# Fitting an antibody to a bacterial Fe-S cluster protector protein

How does a binder grip a surface that is both charged and greasy? The site on this bacterial Fe-S cluster protector protein mixes glutamates, lysines and arginines with leucines and other nonpolar residues. Burying the nonpolar groups can be rewarding, but burying a charge without a partner is costly. The binder facing this problem is an antibody Fv. All structures and outcomes here are computed, and none has been measured.

Target sequence: MAEVTCARCEKVGPALDHLPMAGARGTLVRSRICVPCWELWVEESKLLINHHGIEVADPQQRKRLYPIMAEFLKLPEL

Starting design: VH: EVQLQQSGAELVKPGASVKLSCTASGFTSTYSEFHWVKQRPEQGLEWIGRINLSSGITKYDPKFQGKATITADTSSNSAYLQLSSLTSEDTAVYYCSRNEGLLYGGYWGQGTLVTVSA VL: DIQMTQSPSSLSASLGGKVTITCKASQDISVGLAWYQHKPGKGPRLLIHYVFFPAPGIPSRFSGSGSGRDYSFSISNLEPEDIATYYCLQSRSLVTFGGGTKLEIK

Predicted structure:
């Protein structure tokens, strides 16, 4: 329904219908990223997390992912 | 198996144009970019530009504005580099590369030699 | 545009040794940095992406570190196959390669 001009793929596509994560970062993603590109990040980040043993429940280890997510999705860092 | 195959070597005269091709096979995603990279003899790598396959949008290093034109054909999974108004400075090996997922420039072609000679 | 200054331009080292190559960016590039190996007659090979992370199939003796504007790449337990030219690449704003480091092994 709602659409976004995606920062990553640069096409108009379906916007997320929920905040994918808490806070300003979730708002930024919802406003700038289409559903297919978000799903691609989710899949690709699983490979990174598993290969390097990132403990996503630990806030400090989870913070290692945010710059990579921003770079991959072509978003500004917060 | 994933491959990038580049077109064959070119011998061209100054002032002419040339169009190089790079064809991908074995890739599963259309959300990707093709990049073109130049290497002059005994020199380092220089980024020329890229094309986003899903949007068709291109970006170039300012040094190659007006020199290089990058296009793609999603149906053949190919990207092209056209070089115009060739001079001796354009004699180089030209590489294509492709992003796939998180692998920025994870796949590369073997290179195409362009020789500009009077 | 972002300039990348890579050092040294060449170096020579012994088998089994360790080398370190540095890249300095003209501005903060966060994690938008990768390291490539290039041998004559072949396309470049991705070694490290997002500063720290080996690409699939890359041995652990290749490593990367850094943040902000200052980045390092190291090869430990040098092998004859490591004779190559190495490049950093920033992808934060357009794309820029470092000038390259030619590695020879004695």
């Amino acid at each position: 329904m709602a659409e976004v001009t995606c920062a990553r793929c640069e096409k108009v596509g379906p916007a997320l219908d929920h905040l994918p994560m808490a806070g300003a970062r979730g708002t930024l993603v919802r406003s700038r990223i289409c559903v297919p590109c978000w799903e691609l990040w989710v899949e690709e980040s699983k490979l990174l997390i598993n290969h390097h043993g990132i403990e996503v429940a630990d806030p400090q280890q989870r913070k290692r992912l945010y710059p990579i997510m921003a770079e991959f999705l072509k978003l500004p860092e917060l | 198996e994933v491959q990038l195959q580049q077109s064959g070597a070119e011998l061209v005269k100054p002032g002419a144009s040339v169009k190089l091709s790079c064809t991908a096979s074995g890739f599963t995603s259309t959300y990707s970019e093709f990049h073109w990279v130049k290497q002059r003899p005994e020199q380092g790598l220089e980024w020329i530009g890229r094309i986003n396959l899903s949007s068709g949008i291109t970006k170039y290093d300012p040094k190659f504005q007006g020199k290089a034109t990058i296009t793609a054909d999603t149906s053949s999974n190919s990207a092209y580099l056209q070089l115009s108004s060739l001079t001796s400075e354009d004699t180089a090996v030209y590489y294509c590369s492709r992003n796939e997922g998180l692998l920025y420039g994870g796949y590369w072609g073997q290179g195409t030699l362009v020789t500009v000679s009077a | 545009d972002i300039q990348m200054t890579q050092s040294p331009s060449s170096l020579s080292a012994s088998l089994g040794g360790k080398v370190t190559i540095t890249c300095k960016a003209s501005q903060d590039i966060s994690v938008g940095l990768a390291w490539y190996q290039h041998k004559p007659g072949k396309g470049p090979r991705l070694l490290i992406h997002y500063v720290f992370f080996p690409a699939p199939g890359i041995p652990s003796r290749f490593s990367g570190s850094g943040s902000g504007r200052d980045y390092s790449f190291s090869i430990s337990n040098l092998e004859p196959e490591d004779i190559a030219t190495y490049y950093c690449l920033q992808s934060r704003s357009l794309v820029t390669f470092g000038g390259g480091t030619k590695l020879e092994i004695k």

Heavy-chain residues carry the prefix H:, light-chain residues carry L:, and target residues have no prefix. Numbering runs sequentially along each chain. Every mutant is made from, and compared with, the best design so far, called the incumbent.

## 1. H:N52K, H:I57R and H:G101L

What happens when H:N52K and H:I57R add positive charge to CDR-H2 while H:G101L adds bulk to CDR-H3? The modelled interface improves, and the new incumbent carries all three mutations.

H:Asn52 hydrogen-bonds to Glu10 and the Cys9 backbone, whereas H:Lys52 bonds to the Arg8 backbone and rests against Glu10. H:Arg57 only grazes Glu10, which the isoleucine leans on, and H:Leu101 finds no stable partner. Positive charge near Glu10 may help, but no single mutation can take the credit.

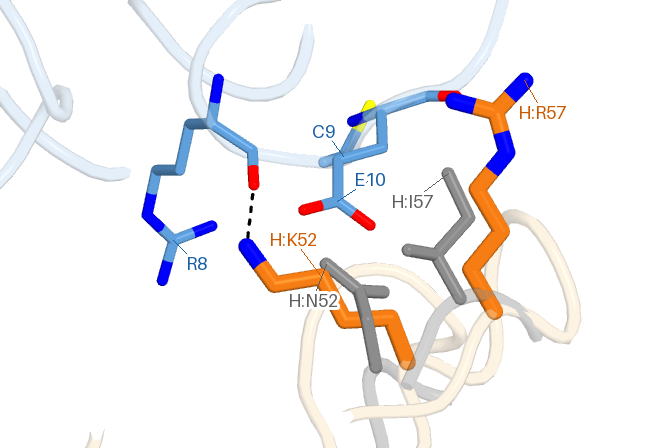
H:N52K and H:I57R beside Arg8, Cys9 and Glu10, with old side chains gray, new ones orange and target residues blue. Throughout, dashed lines are the polar contacts of just the one model drawn; a bond that most other predictions lack is treated as absent in the text.

## 2. L:F53S

How does a small polar side chain fare in CDR-L2 with L:F53S? It is predicted to be harmful, so the phenylalanine stays.

The ring of L:Phe53 lies against His52, Ile54 and Ile68. Serine hydrogen-bonds to His52 but leaves both isoleucines, and the salt bridge from L:Arg92 to Glu71 also goes. The new bond apparently cannot repay the lost nonpolar cover.

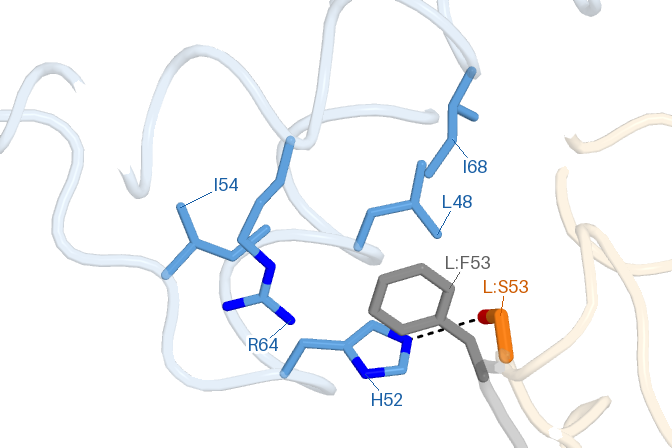
L:F53S with Leu48, His52, Ile54, Arg64 and Ile68.

## 3. H:Y31F, L:V31L and L:F53E

What follows from combining H:Y31F in CDR-H1, L:V31L in CDR-L1 and L:F53E? The mutant is far inferior by the score and is dropped.

No reliable binding arrangement emerges, so only the old contacts are known. H:Tyr31 covers Cys9, Pro36, Cys37 and Leu40, while L:Val31 meets Pro67, Ile68 and Glu71. Putting an acid where L:Phe53 touches isoleucines looks costly, but the lost hydroxyl and the larger leucine are also suspects.

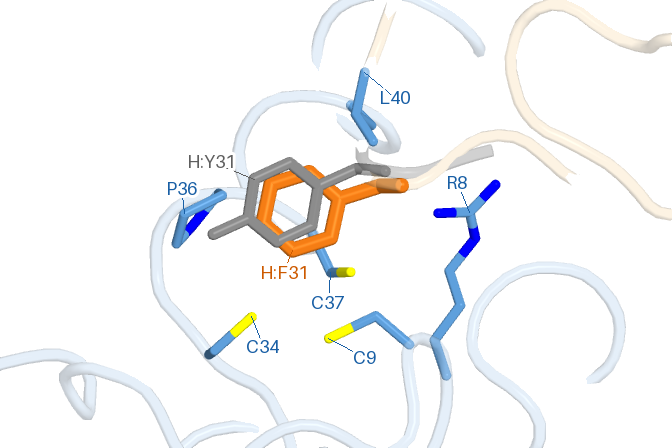
H:Y31F laid onto the earlier design's pose, near Arg8, Cys9, Pro36, Cys37 and Leu40.

## 4. H:S54E, H:Y104K and L:F53T

Does the site welcome H:S54E in CDR-H2, H:Y104K in CDR-H3 and L:F53T? Together they are expected to reduce affinity sharply, and none is kept.

H:Glu54 still touches Lys11 but lacks the serine's hydrogen bond to the Cys9 backbone. H:Lys104 forms a salt bridge with Glu44 and reaches Phe72, giving up the tyrosine's contact with Leu47. L:Thr53, like serine, bonds to His52 and leaves the isoleucines. The blame cannot be divided, but a new salt bridge evidently guarantees nothing.

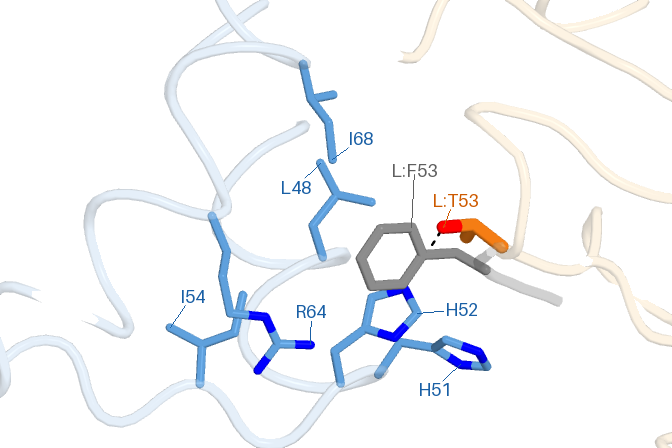
L:F53T among Leu48, His51, His52, Ile54, Arg64 and Ile68.

## 5. L:F53V

Is nonpolar character enough, as L:F53V supplies? The modelled interface deteriorates, and the incumbent stands.

Valine touches Leu48 and His52 but misses Ile54 and Ile68, and L:Arg92 again loses its bridge to Glu71. Since small polar and small nonpolar replacements both fall short, the ring's reach and broad face probably matter.

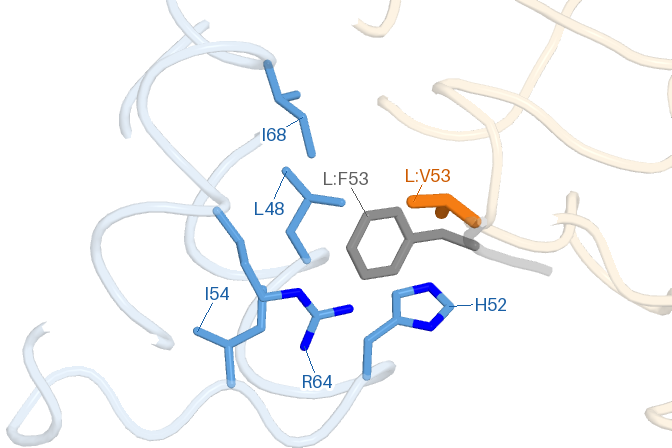
L:F53V near Leu48, His52, Ile54 and Ile68.

## 6. H:Y31W

What does a larger aromatic do in CDR-H1 with H:Y31W? It is predicted to be very harmful, so tyrosine remains.

Tryptophan preserves the main-chain hydrogen bond to Arg8 and the packing on Cys9, Pro36 and Leu40, losing only Cys37. The double ring may fit awkwardly, though the contacts hardly explain so large a drop.

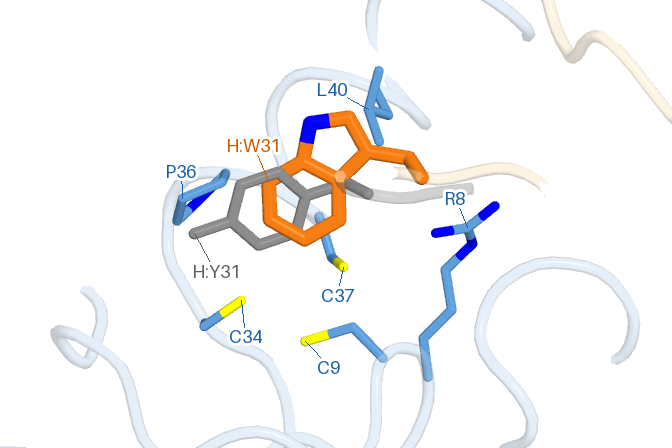
H:Y31W beside Arg8, Cys9, Pro36, Cys37 and Leu40.

## 7. H:R57Y

Can an aromatic ring take over from arginine through H:R57Y? The mutant is inferior by the score and is set aside.

Tyrosine settles against Glu10, which the arginine merely brushes. Closer contact is therefore not enough. A positive charge may attract this glutamate even without a snug fit.

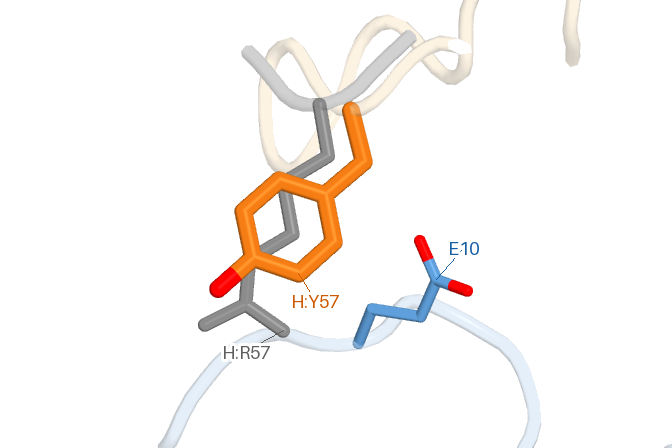
H:R57Y next to Glu10.

## 8. H:S54A

What comes of removing a hydroxyl from CDR-H2 with H:S54A? The mutation is expected to enhance affinity and joins the incumbent.

Alanine gives up the serine's hydrogen bond to the Cys9 backbone and nestles against Cys9 and Lys11. Neighbouring H:Ser55 now bonds to that backbone instead, and H:Tyr104 reaches His51. The hydroxyl seems dispensable because another can do its job.

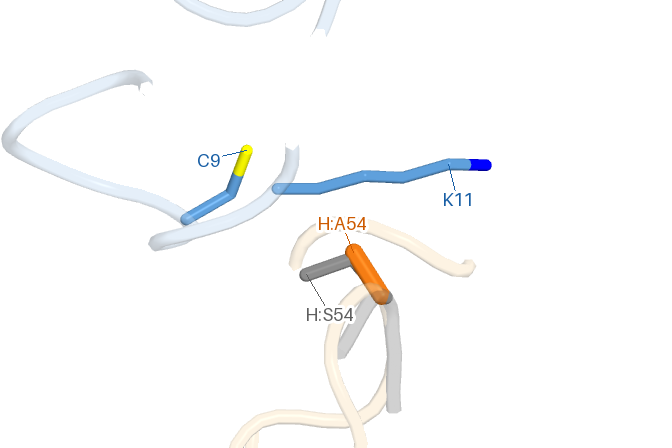
H:S54A with Cys9 and Lys11.

## 9. L:P54G

How does CDR-L2 respond when L:P54G swaps a rigid residue for a flexible one? The change is predicted to be harmless but no advance, so proline is retained.

Both residues only skim His51 and His52. Elsewhere H:Leu102 gains contact with Glu44 and Leu48 as H:Tyr104 leaves Leu47 and His51. This peripheral position appears to contribute little directly.

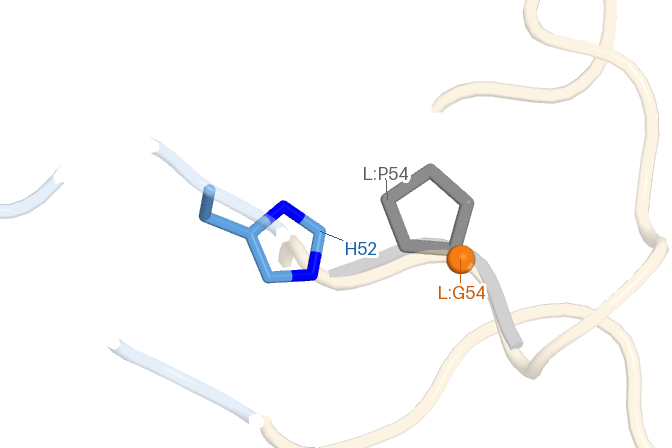
L:P54G near His52.

## 10. L:G32Q

What if L:G32Q gives a CDR-L1 glycine a long polar side chain? The modelled interface deteriorates badly, and glycine stays.

Glycine scarcely meets Glu71, while glutamine presses against it without a hydrogen bond. L:Val31 loses Ile68, and the CDR-H3 contacts shift. The added bulk may crowd Glu71 and disturb the packing around it.

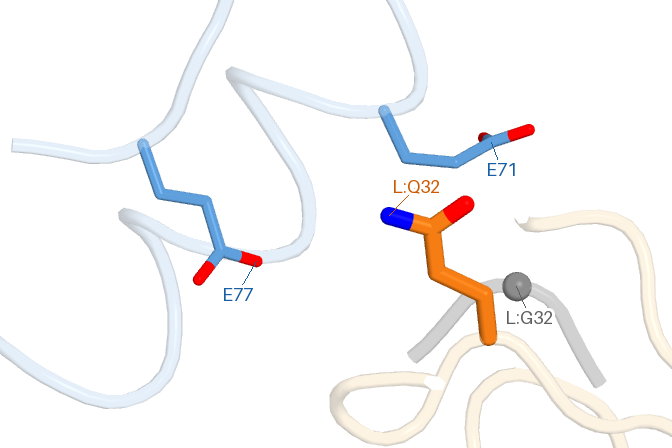
L:G32Q with Glu71 and Glu77.

## 11. H:A54N

How does an amide compare with a methyl group in H:A54N? It is far inferior by the score, leaving alanine in place.

Asparagine still touches Cys9 and Lys11 and adds a main-chain hydrogen bond to Lys11. However, H:Lys52 loses the salt bridge it makes with Glu10 in the current incumbent. Taken with the serine, alanine and glutamate mutants, this suggests that the position prefers a small side chain.

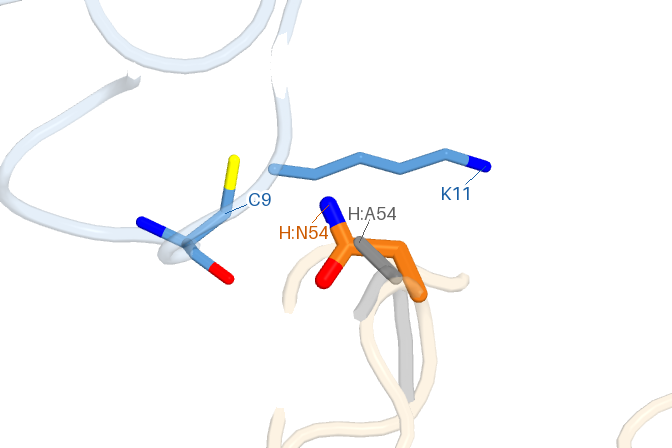
H:A54N against Cys9 and Lys11.

## 12. H:S55N, H:L102P and L:G32P

What results from H:S55N in CDR-H2 alongside two prolines, H:L102P in CDR-H3 and L:G32P? The combination is predicted to be very harmful and is discarded.

H:Asn55 keeps the bond to the Cys9 backbone but stops packing on Glu10, whose salt bridge passes from H:Arg50 to H:Arg57. H:Pro102 loses the leucine's contact with Glu71 and only brushes Glu44 and Leu47. L:Pro32 leans on Glu71, as glutamine does. Either proline could distort its loop, but the causes cannot be separated.

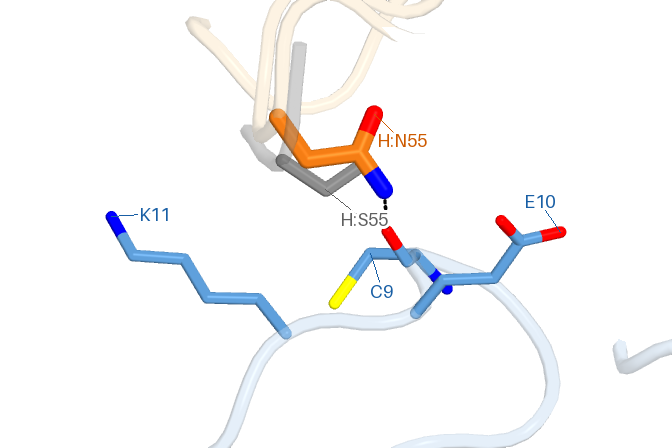
H:S55N beside Cys9, Glu10 and Lys11.

## 13. H:G105L

What is the effect of H:G105L, further along CDR-H3? The mutant is superior by the score and becomes the incumbent.

Neither glycine nor leucine holds any lasting contact with the target here. Yet H:Leu101 now packs on Leu47 and Phe72, and the H:Leu102 backbone bonds to Glu44, while H:Tyr104 releases Leu47 and His51. The benefit is probably indirect, with the leucine favoring a loop shape that presents its neighbours better.

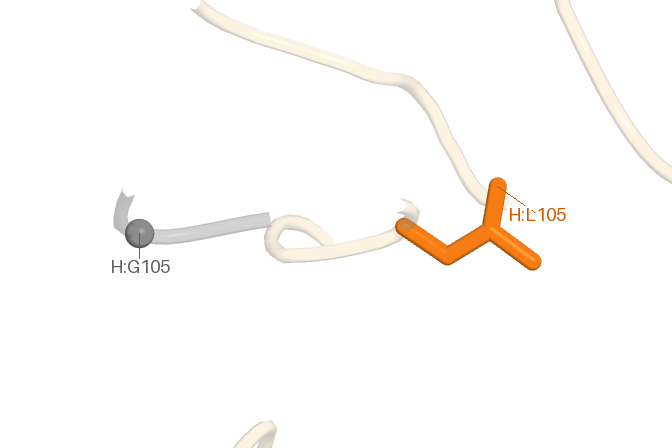
H:G105L with the old binder laid onto the new pose and no target residue close enough to draw.

## 14. L:Y50R

Does a positive charge suit CDR-L2, as in L:Y50R? The mutation is expected to reduce affinity greatly and is not adopted.

L:Tyr50 hydrogen-bonds to Glu44 and lies against Leu48, Ile68 and Glu71. Arginine keeps Ile68 and forms a salt bridge with Glu71, but loses Glu44 and Leu48. H:Leu101 also comes away from Leu47 and Phe72. Tyrosine's ring and hydroxyl seem to serve this mixed surface better than a charge does.

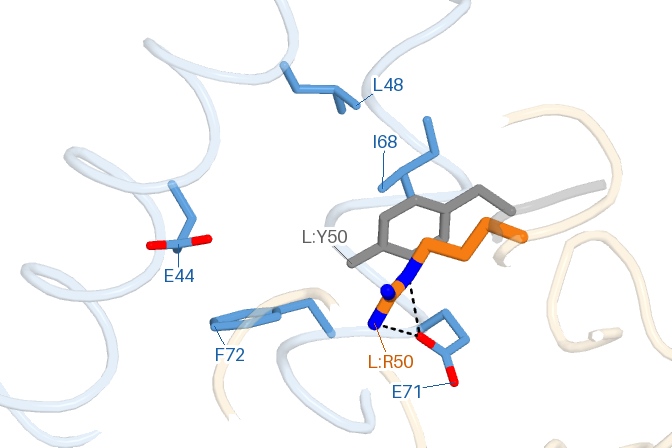
L:Y50R among Glu44, Leu48, Ile68, Glu71 and Phe72.

## 15. L:S91T

What does an extra methyl group do in CDR-L3 with L:S91T? Predicted affinity is about the same, so the incumbent keeps serine.

Both residues hydrogen-bond to Glu71 and make a main-chain bond with Lys74. The shared hydroxyl presumably does the side chain's work, and the methyl is simply tolerated.

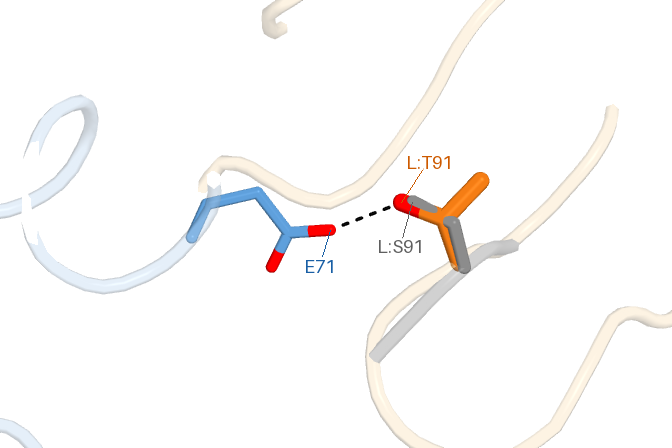
L:S91T next to Glu71.

## 16. L:R92P

How does the next CDR-L3 position take L:R92P? The modelled interface deteriorates severely, and arginine remains.

Proline cannot reproduce the salt bridge to Glu71 and hardly reaches that residue. L:Val31 also loses Glu71, and L:Ser91 loses its bond with Lys74. Both the missing charge and a constrained backbone may contribute.

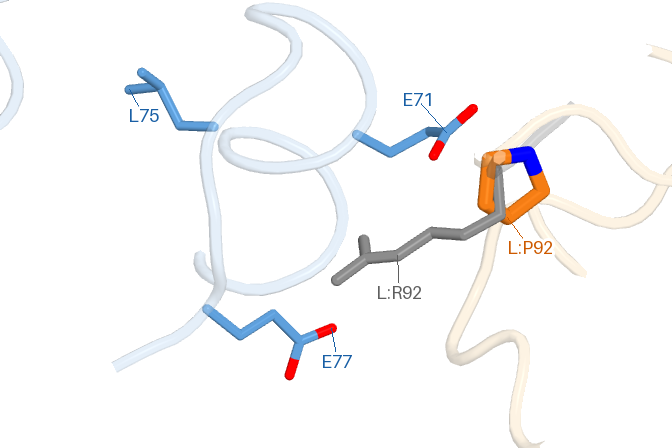
L:R92P with Glu71, Leu75 and Glu77.

## 17. H:R57H, H:L101F and L:P54L

What happens when H:R57H, H:L101F and L:P54L arrive together? They are predicted to be harmful, and the incumbent is unchanged.

In this incumbent H:Arg57 forms a salt bridge with Glu10, which histidine replaces with a hydrogen bond. H:Phe101 keeps Glu44 but loses the leucine's contacts with Leu47 and Phe72. L:Leu54 stays peripheral, just grazing His52. Weaker charge pairing and poorer packing are both plausible causes, and neither is isolated.

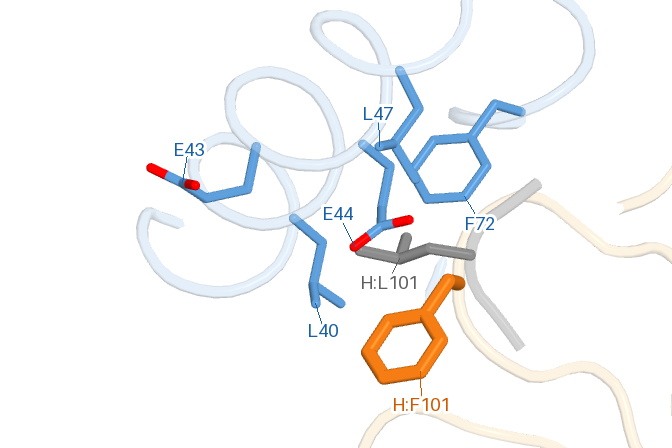
H:L101F near Leu40, Glu43, Glu44, Leu47 and Phe72.

## 18. H:S55R

What does another arginine bring to CDR-H2 through H:S55R? It is expected to reduce affinity steeply, so serine stays.

H:Ser55 bonds to the Cys9 backbone and touches Glu10 and Lys11. Arginine loses that bond and brings its charge close to the positive Lys11, while H:Tyr31 lets go of Arg8 and Cys9. Repulsion and bulk probably unsettle the grip on this stretch.

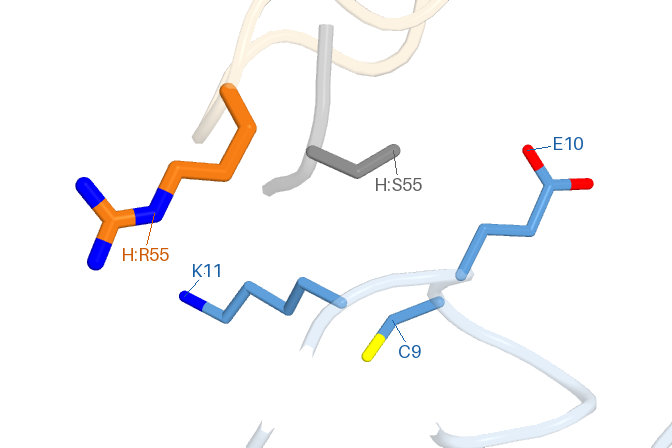
H:S55R beside Cys9, Glu10 and Lys11.

## The resulting design

The best design is mutant 13, carrying H:N52K, H:S54A, H:I57R, H:G101L and H:G105L with an unchanged light chain. It is far superior to the start by the score, and its interface is predicted with confidence.

Final design: VH: EVQLQQSGAELVKPGASVKLSCTASGFTSTYSEFHWVKQRPEQGLEWIGRIKLASGRTKYDPKFQGKATITADTSSNSAYLQLSSLTSEDTAVYYCSRNELLLYLGYWGQGTLVTVSA VL: DIQMTQSPSSLSASLGGKVTITCKASQDISVGLAWYQHKPGKGPRLLIHYVFFPAPGIPSRFSGSGSGRDYSFSISNLEPEDIATYYCLQSRSLVTFGGGTKLEIK

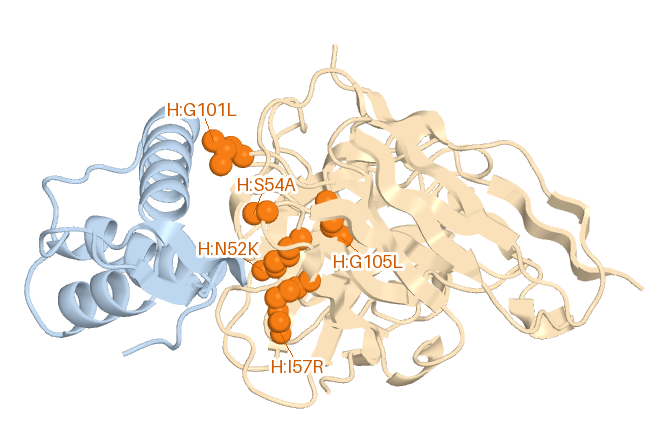
The whole final complex, with the target pale blue, the binder pale orange and side chains that differ from the start as orange spheres.

## What this target wants

Around Glu10, the predictions favor positive partners, supplied by H:Arg50, H:Lys52 and H:Arg57. Beside Cys9 and Lys11 they favor small residues, H:Ala54 and H:Ser55, with H:Tyr31 covering Cys9, Pro36 and Leu40.

On the helices, they favor nonpolar cover with well-placed hydrogen bonds. H:Leu101 and H:Leu102 meet Leu47, Leu48 and Phe72, apparently helped indirectly by H:Leu105. L:Tyr50 links Glu44 to the Leu48 and Ile68 patch, and the ring of L:Phe53 spans His52, Ile54 and Ile68. Glu71 is best served by L:Arg92 and a small hydroxyl side chain at L:91, with glycine leaving room at L:32.

The predictions discourage positive charge beside Lys11, extra bulk at H:31, H:54 or L:32, proline at L:92, and trading either CDR-L2 ring for a hydrogen bond or salt bridge.